A phenylalanine on one helix, beside a hydrophobic strand, was the landmark of this site on Helicobacter pylori triosephosphate isomerase. The binder was a 94-residue minibinder. Every verdict on binding here came from a prediction, and the structures too were computed rather than measured.

Target sequence: MTKIAMANFKSAMPIFKSHAYLKELEKTLKPQHFDRVFVFPDFLGLLPNSFLHFTLGVQNAYPRDCGAFTGEITSKHLEELKIHTLLIGHSERRVLLKESPSFLKEKFDFFKSKILKLFIVLAKN

Starting binder: MSSEESFRGKFVFEFDDGPIAVIIQAPTLREVREKLRELRFILGDFARYIHRVIPKSEISEEELRELEEKARRGEYRLLYDEESGVYILIRRRR

Here is the predicted structure of the unmutated complex.
Amino acid sequence: MTKIAMANFKSAMPIFKSHAYLKELEKTLKPQHFDRVFVFPDFLGLLPNSFLHFTLGVQNAYPRDCGAFTGEITSKHLEELKIHTLLIGHSERRVLLKESPSFLKEKFDFFKSKILKLFIVLAKN
Amino acid sequence: MSSEESFRGKFVFEFDDGPIAVIIQAPTLREVREKLRELRFILGDFARYIHRVIPKSEISEEELRELEEKARRGEYRLLYDEESGVYILIRRRR
Repeated sequence: MTKIAMANFKSAMPIFKSHAYLKELEKTLKPQHFDRVFVFPDFLGLLPNSFLHFTLGVQNAYPRDCGAFTGEITSKHLEELKIHTLLIGHSERRVLLKESPSFLKEKFDFFKSKILKLFIVLAKN
Repeated sequence: MSSEESFRGKFVFEFDDGPIAVIIQAPTLREVREKLRELRFILGDFARYIHRVIPKSEISEEELRELEEKARRGEYRLLYDEESGVYILIRRRR
């Protein structure tokens, strides 16, 4: 049975502490407890993905390549960072940012063929 | 880290070797059904891989053994959550 560990930082980690944490985790992580490890910093807490011992992912992205979407993270940003794992539908986005089911479907339709791993989260809000 | 979220202990399943994984957290059958309806809407045509949703109270020991055998042969993935008392049968792609 595959054992998966997932750590979602939400918006709780100071920027440079997040960077230091990712680098230290790469050095110290031992795979005997989990087959796959995913880590999701906030956008400013990311680094370009060069990690071998865990998979770096993003907590959200806008369902477009690039363009006039002020403040949004798009697939072009993810490509530049070499990040291929994405969460969509987290309860905090649905409740606090009022993302609709139809917008979540739009994200699914856009990313399902463009990302290596797409996590769809349907948890109680 | 107190603000870190773990996804363990929920329905966590993948559609074969594809890129899509789903995480459902639902403590009751009713809530599982509600989240699965939303999921089917989001997935569109991919929803066909969610083959059956079966309450533990509605499955006989004989039927369960049959489903477990199909899962061992690799035809389906059989997921169970003790909190909600629900089995979910996921069809594998061929």

In the starting model, the binder's second strand paired with the target's strand, with P19, A21, I23 and Q25 forming backbone hydrogen bonds to target L118, I120 and L122. Binder I20, I42, L43 and F46 surrounded the landmark, target F108. From the binder's first helix, L39 lay against target I120 and L122.

## Round 1

With R8->Y and A21->F, affinity for the target was predicted to decrease. Binder position 8 made no lasting contact either way. F21 kept alanine's backbone bonds and its contact with target F119, and also reached target I4 and K117. However, the binder shifted, and its E5 lost a backbone bond to target N8 and a salt bridge to target K10. The ring may have been too bulky for the original pose. The starting design remained the running best.

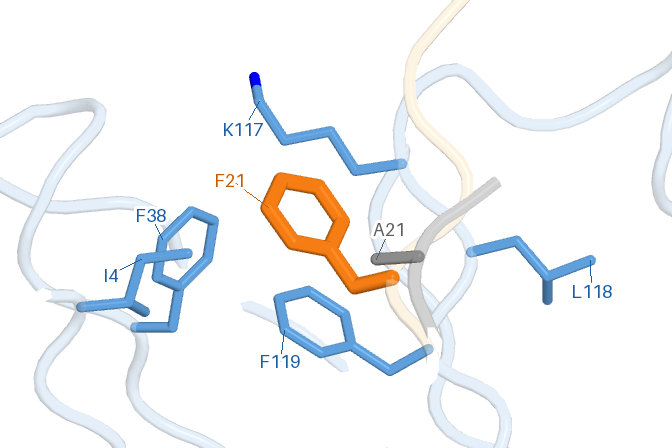
A21->F near target I4, K117 and F119, with the old side chain gray, the new one orange and target residues blue. Throughout, dashed lines are the polar contacts of just the one model drawn; the discussion ignores those that don't recur across predictions.

## Round 2

The P19->R and Q25->K variant was expected to bind more strongly than the running best. Proline had rested against target L116, whereas arginine hydrogen-bonded to the backbone of target K112 and I115, keeping the strand bond to L118. K25 made the same contacts as glutamine. Arginine suits the free carbonyls at a helix end, a plausible source of the gain, although the replacements were not tested separately. Both were carried forward.

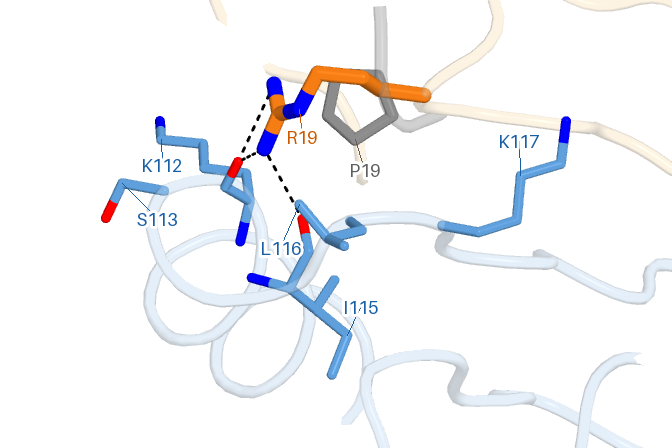
P19->R beside target K112, I115 and L116.

## Round 3

The modelled interface was more stable after V12->T, R48->K and V86->I, and all three were kept. These positions, in the binder's first strand, second helix and fifth strand, had no persistent contact with the target before or after. The contacts therefore did not explain the gain, though an effect on the binder's own fold was possible.

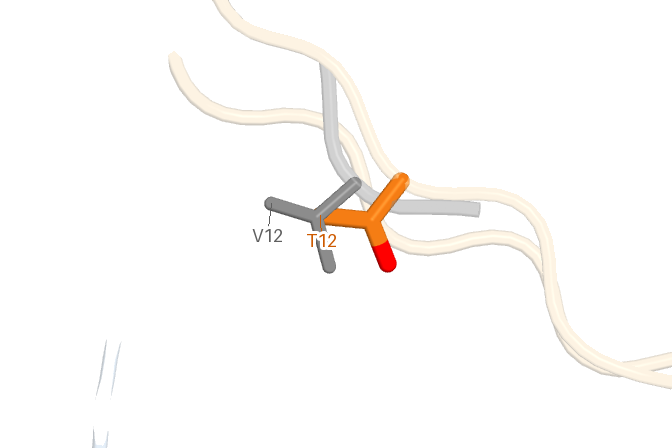
V12->T, with no target residue near enough to be drawn.

## Round 4

Together, I23->W, K25->Y and L79->F reduced predicted affinity. I23 had touched target M6 and V121; tryptophan kept M6 but traded V121 for I4 and F119. Y25 picked up target V121 alongside A123, and binder position 79 stayed out of contact. The backbone pairing survived, so side-chain fit or the binder's fold may have suffered. None was kept.

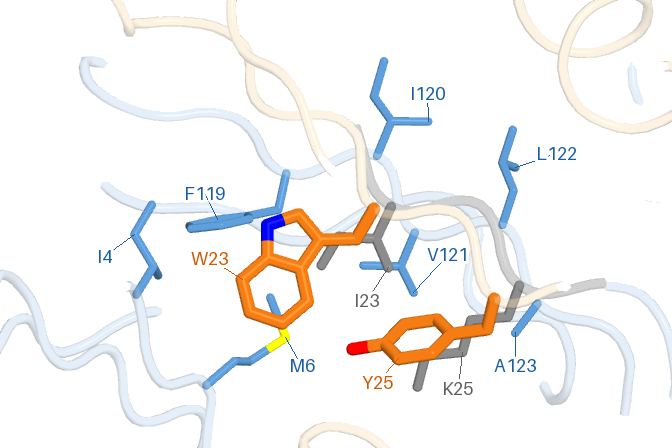
I23->W and K25->Y among target I4, M6, F119, V121 and A123.

## Round 5

With F13->L and L79->V, computed affinity decreased, and the pair was dropped. Neither strand position engaged the target in either form. Elsewhere, binder E14 lost its salt bridge to target K117, I23 left target V121, and V22 replaced L39 against target I120. Smaller side chains may have altered how the binder supported its interface.

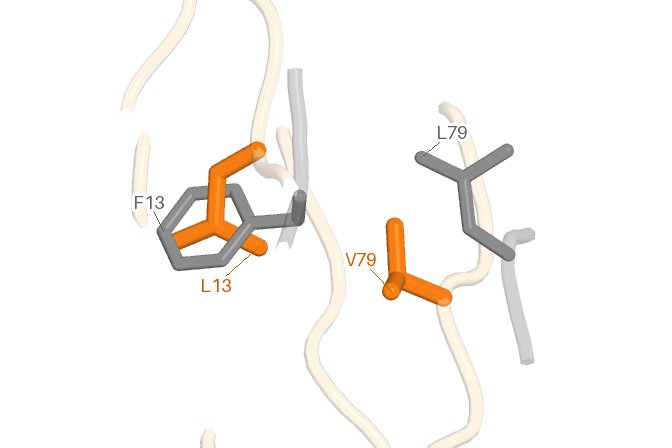
L79->V and F13->L, with the old binder laid onto the new pose and no target residue close enough to draw.

## Round 6

The K25->Y and L43->P variant was predicted to bind far more weakly than the running best and was discarded. K25 had paired with the backbone of target L122 and K124, and L43 had leaned on target F108. The variant could not be placed reliably, so its contacts were unknown. Proline lacks the amide hydrogen that a helix uses, and may have distorted the binder's first helix where it met F108.

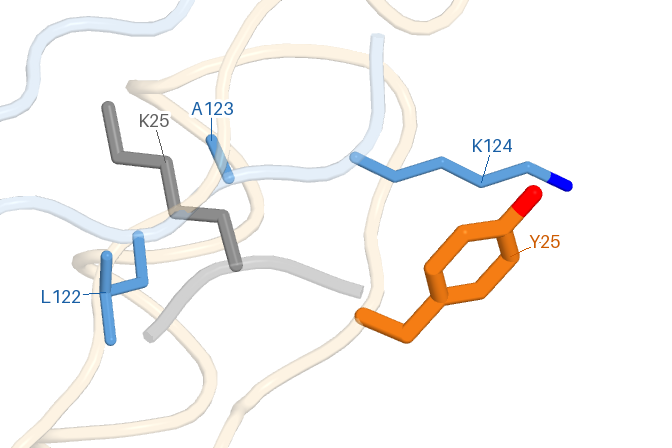
K25->Y near target L122, A123 and K124, with the variant laid onto the earlier design's pose.

## Round 7

After R19->M, A21->Y and I23->M, the modelled interface was less stable, and the running best stood. M19 touched target L116 but gave up arginine's bonds to target K112 and I115. Y21 added target I4, while M23 kept target V121 and lost M6. With the strand pairing intact, the lost side-chain interactions were a plausible cause, but no single replacement could be blamed.

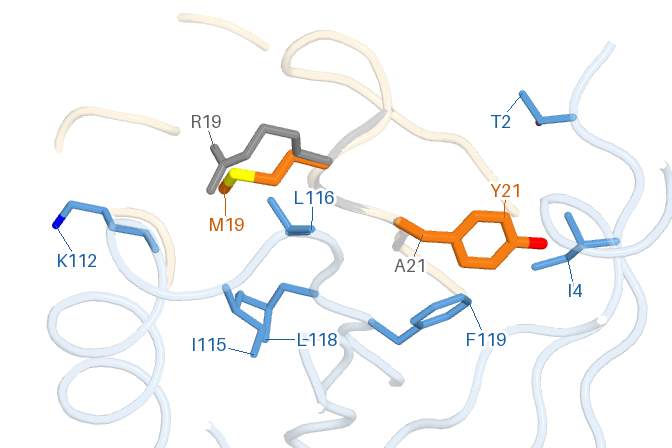
A21->Y and R19->M with target I4, K112, I115, L116 and F119.

## Round 8

The F13->S and R19->W replacements sharply reduced predicted affinity and were rejected. No dependable bound arrangement emerged. Tryptophan could hardly reproduce arginine's bonds to the backbone of target K112 and I115. Binder F13 had made no lasting target contact, but exchanging its ring for a small polar group may have weakened the fold.

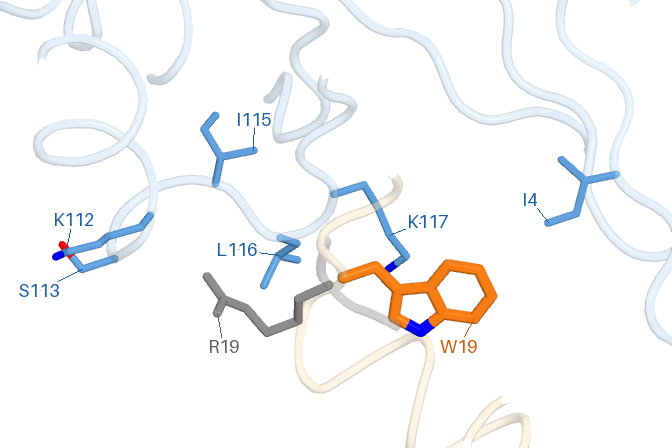
R19->W with target K112, I115, L116 and K117.

## Round 9

With E14->W, K25->W and I42->S, affinity was expected to fall steeply, and none was retained. Binder E14 had formed a salt bridge with target K117, K25 had lain against target A123, and I42 had covered target L104, K105 and F108. The new pose was too uncertain to interpret, but removing both a charge pair and a hydrophobic anchor was plausibly costly.

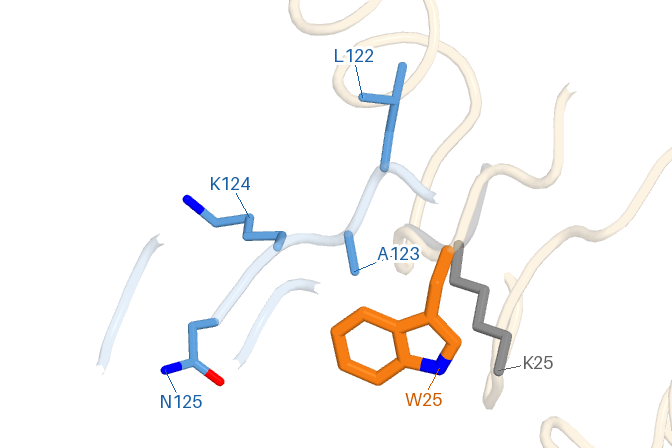
K25->W beside target L122, A123, K124 and N125.

## Round 10

The F13->L and A21->Q variant showed weaker computed binding than the running best and was set aside. Q21 kept alanine's contacts and added a hydrogen bond to target K117, while L13 stayed off the interface. As in round 5, binder E14 lost its bridge to K117 and binder L39 lost target I120. That repetition cast suspicion on the shared F13->L without isolating it.

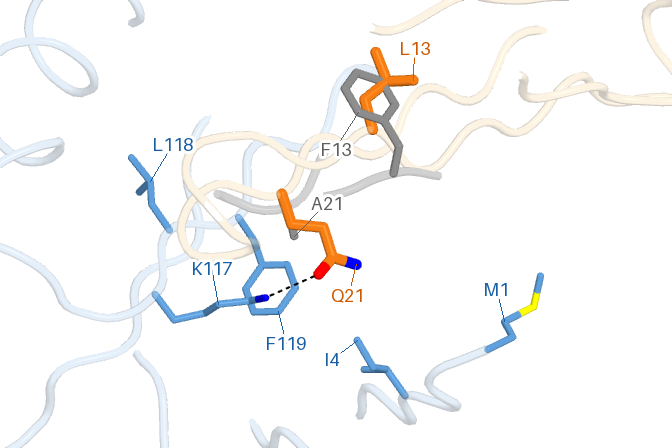
A21->Q and F13->L, shown with target I4, K117, L118 and F119.

## Round 11

The predicted interface was less stable after T12->V, R19->F and I88->L, so none was adopted. F19 spread over target K112 and I115 through L118, but could not donate arginine's side-chain hydrogen bonds. This suggested that the target loop favored polar bonding over broad coverage. Binder positions 12 and 88 remained out of contact, though undoing part of round 3 may also have mattered.

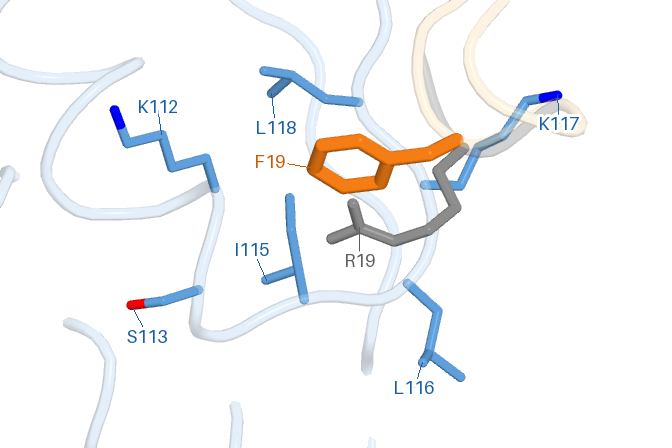
R19->F with target K112, I115, L116, K117 and L118.

## Round 12

The G18->M and I24->F replacements greatly reduced predicted affinity and were dropped. In the loop before the binder's second strand, M18 touched target K112 and L118 in place of glycine's backbone bond to target K117. F24 met target L122, which isoleucine had only grazed. Binder R19 lost its bonds to target K112 and I115 and approached the like charges of target R36 and K117, while binder E14 lost its salt bridge. The loop may have needed glycine's flexibility to position R19.

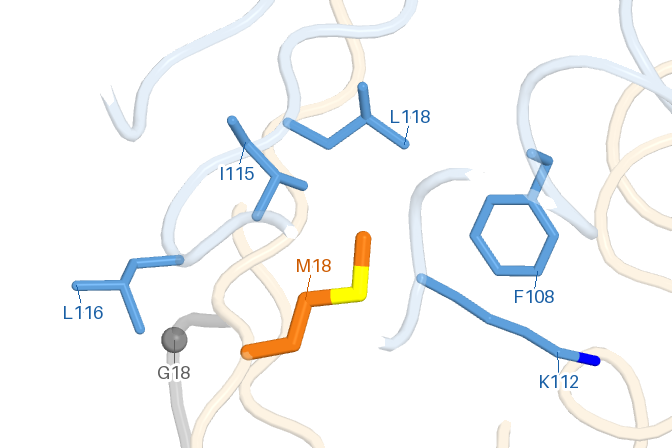
G18->M near target F108, K112 and L118, with the old binder laid onto the new pose.

## Round 13

With F41->M and F46->Y, predicted affinity stayed about the same, and the running best was unchanged. F41 had covered target P101, S102 and K105, whereas methionine only brushed K105. In the second helix, Y46 kept phenylalanine's contacts with target F108 and K112. Both positions seemed to allow some latitude, unless opposing effects had cancelled.

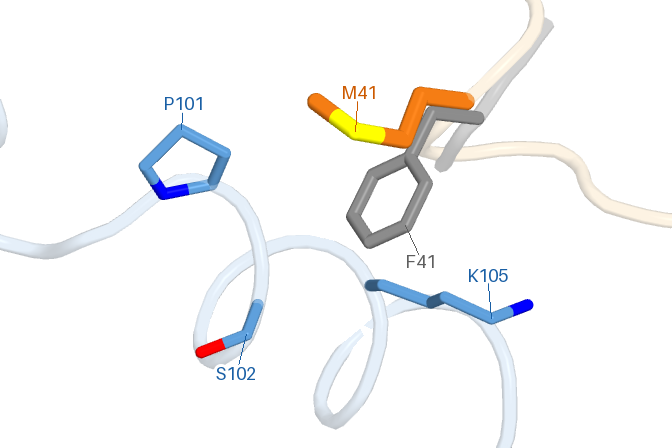
F41->M opposite target P101, S102 and K105.

## Round 14

The P27->L and L39->F variant was expected to bind much more weakly than the running best and was not kept. L27 lost the loop proline's contact with target K124. L39 had spanned target I120 and L122, but phenylalanine reached only L122. The rigid ring may have fitted poorly between these branched side chains, and removing proline may have loosened the loop.

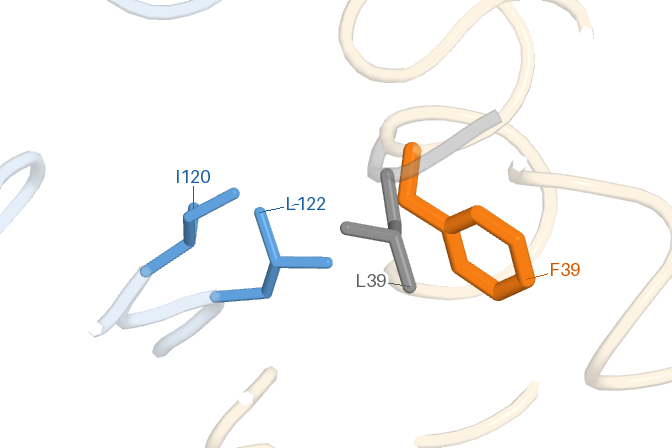
L39->F beside target I120 and L122.

## Round 15

After A21->E and F41->L, the computed interface was less stable, and both were discarded. E21 kept the strand pairing and gained a salt bridge to target K117, while L41 left target P101 and S102 and scarcely reached K105. A similar loss had been tolerated in round 13, so the cost may have come from placing a charge against hydrophobic target F119.

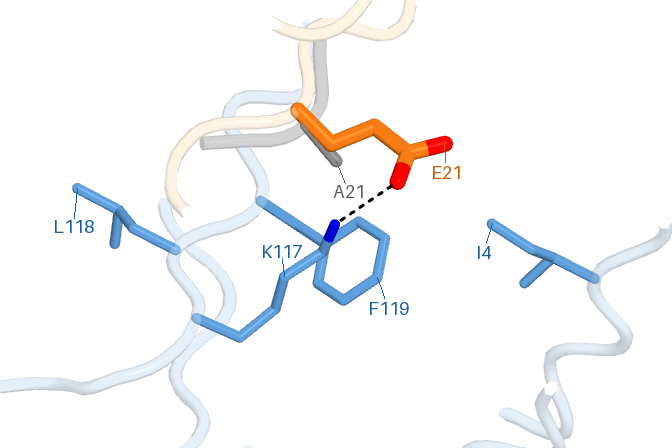
A21->E among target I4, K117, L118 and F119.

## Round 16

The G9->I and K35->R replacements enhanced predicted affinity, and both were carried forward. Binder position 9 made no lasting target contact, though isoleucine generally suits a strand better than glycine. On the first helix, R35 stayed against target L122 and near the like charge of target R94, and now also neared target K124. Binder E38 gained a salt bridge to R94, but that had also appeared in rounds 4 and 14, so the contacts did not fully explain the gain.

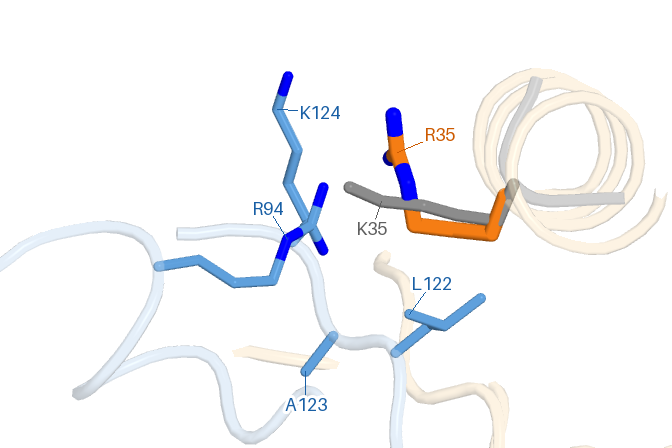
K35->R near target R94, L122, A123 and K124.

## Round 17

With E31->F and L39->F, predicted affinity dropped sharply, and the running best stood. On the first helix, F31 touched target K124 as glutamate had. F39 again kept target L122 and lost I120, and binder I42 came away from target F108. A second large loss involving L39->F strengthened the inference that the ring disturbed the helix's fit, although it was never tried alone.

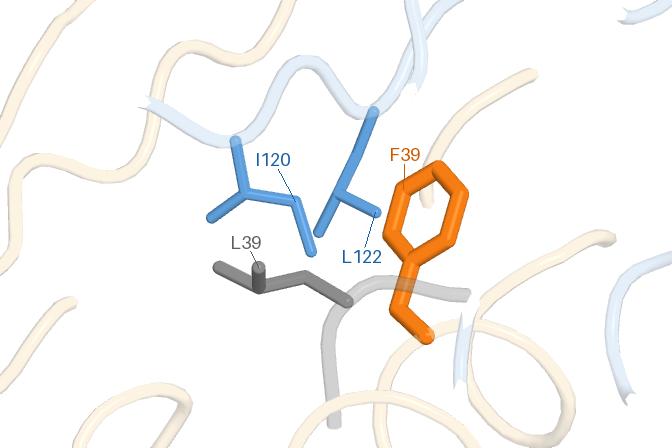
L39->F with target I120 and L122.

## Round 18

The I23->E and F46->Y variant was predicted to bind more weakly than the running best and was dropped. E23 held the backbone bonds and target V121 but lost target M6, while Y46 kept target F108 and K112. Because F46->Y had been tolerated in round 13, a carboxylate on a hydrophobic patch was the likelier cause.

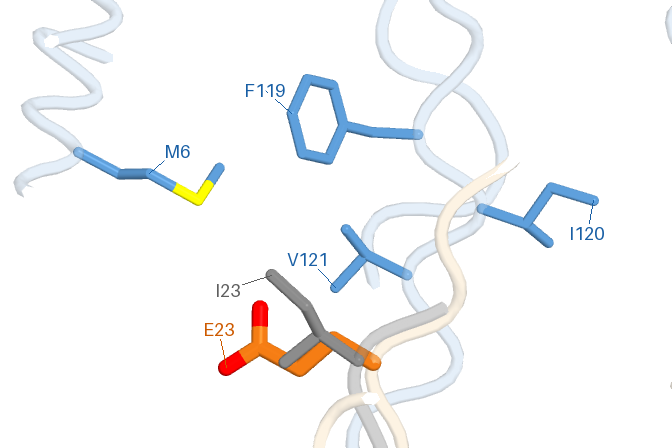
I23->E near target M6, F119, I120 and V121.

## The overall best and what the predictions favored

The best design came from round 16, and its confidently modelled interface was predicted to be far better than the start. It carried G9->I, V12->T, P19->R, Q25->K, K35->R, R48->K and V86->I.

Final binder: MSSEESFRIKFTFEFDDGRIAVIIKAPTLREVRERLRELRFILGDFAKYIHRVIPKSEISEEELRELEEKARRGEYRLLYDEESGIYILIRRRR

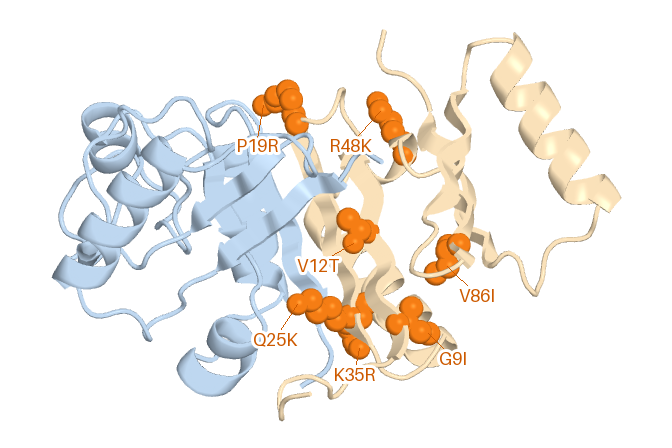
The whole final complex, with the target pale blue, the binder pale orange and side chains that differ from the start as orange spheres.

The predictions favored a binder strand paired through positions 19, 21, 23 and 25 with target L118, I120, L122 and K124. Because replacements always came in groups, the preferences at single positions remained inferences. Along that strand they pointed to arginine at 19 for bonding to the target backbone, preceded by glycine at 18, then a small alanine at 21, a branched hydrophobic isoleucine at 23 and lysine at 25. On the binder's helices, they favored leucine at 39 across target I120 and L122, with hydrophobic residues at 42, 43 and 46 around target F108. Binder E14 and E38 supplied acidic partners for target K117 and R94, and position 41 appeared more forgiving.

The predictions argued against aromatic rings at binder positions 19, 21, 23, 25 and 39, acids at 21 and 23, serine at 42 and proline at 43. They also disfavored variants that shrank binder F13, even though it made no lasting contact with the target.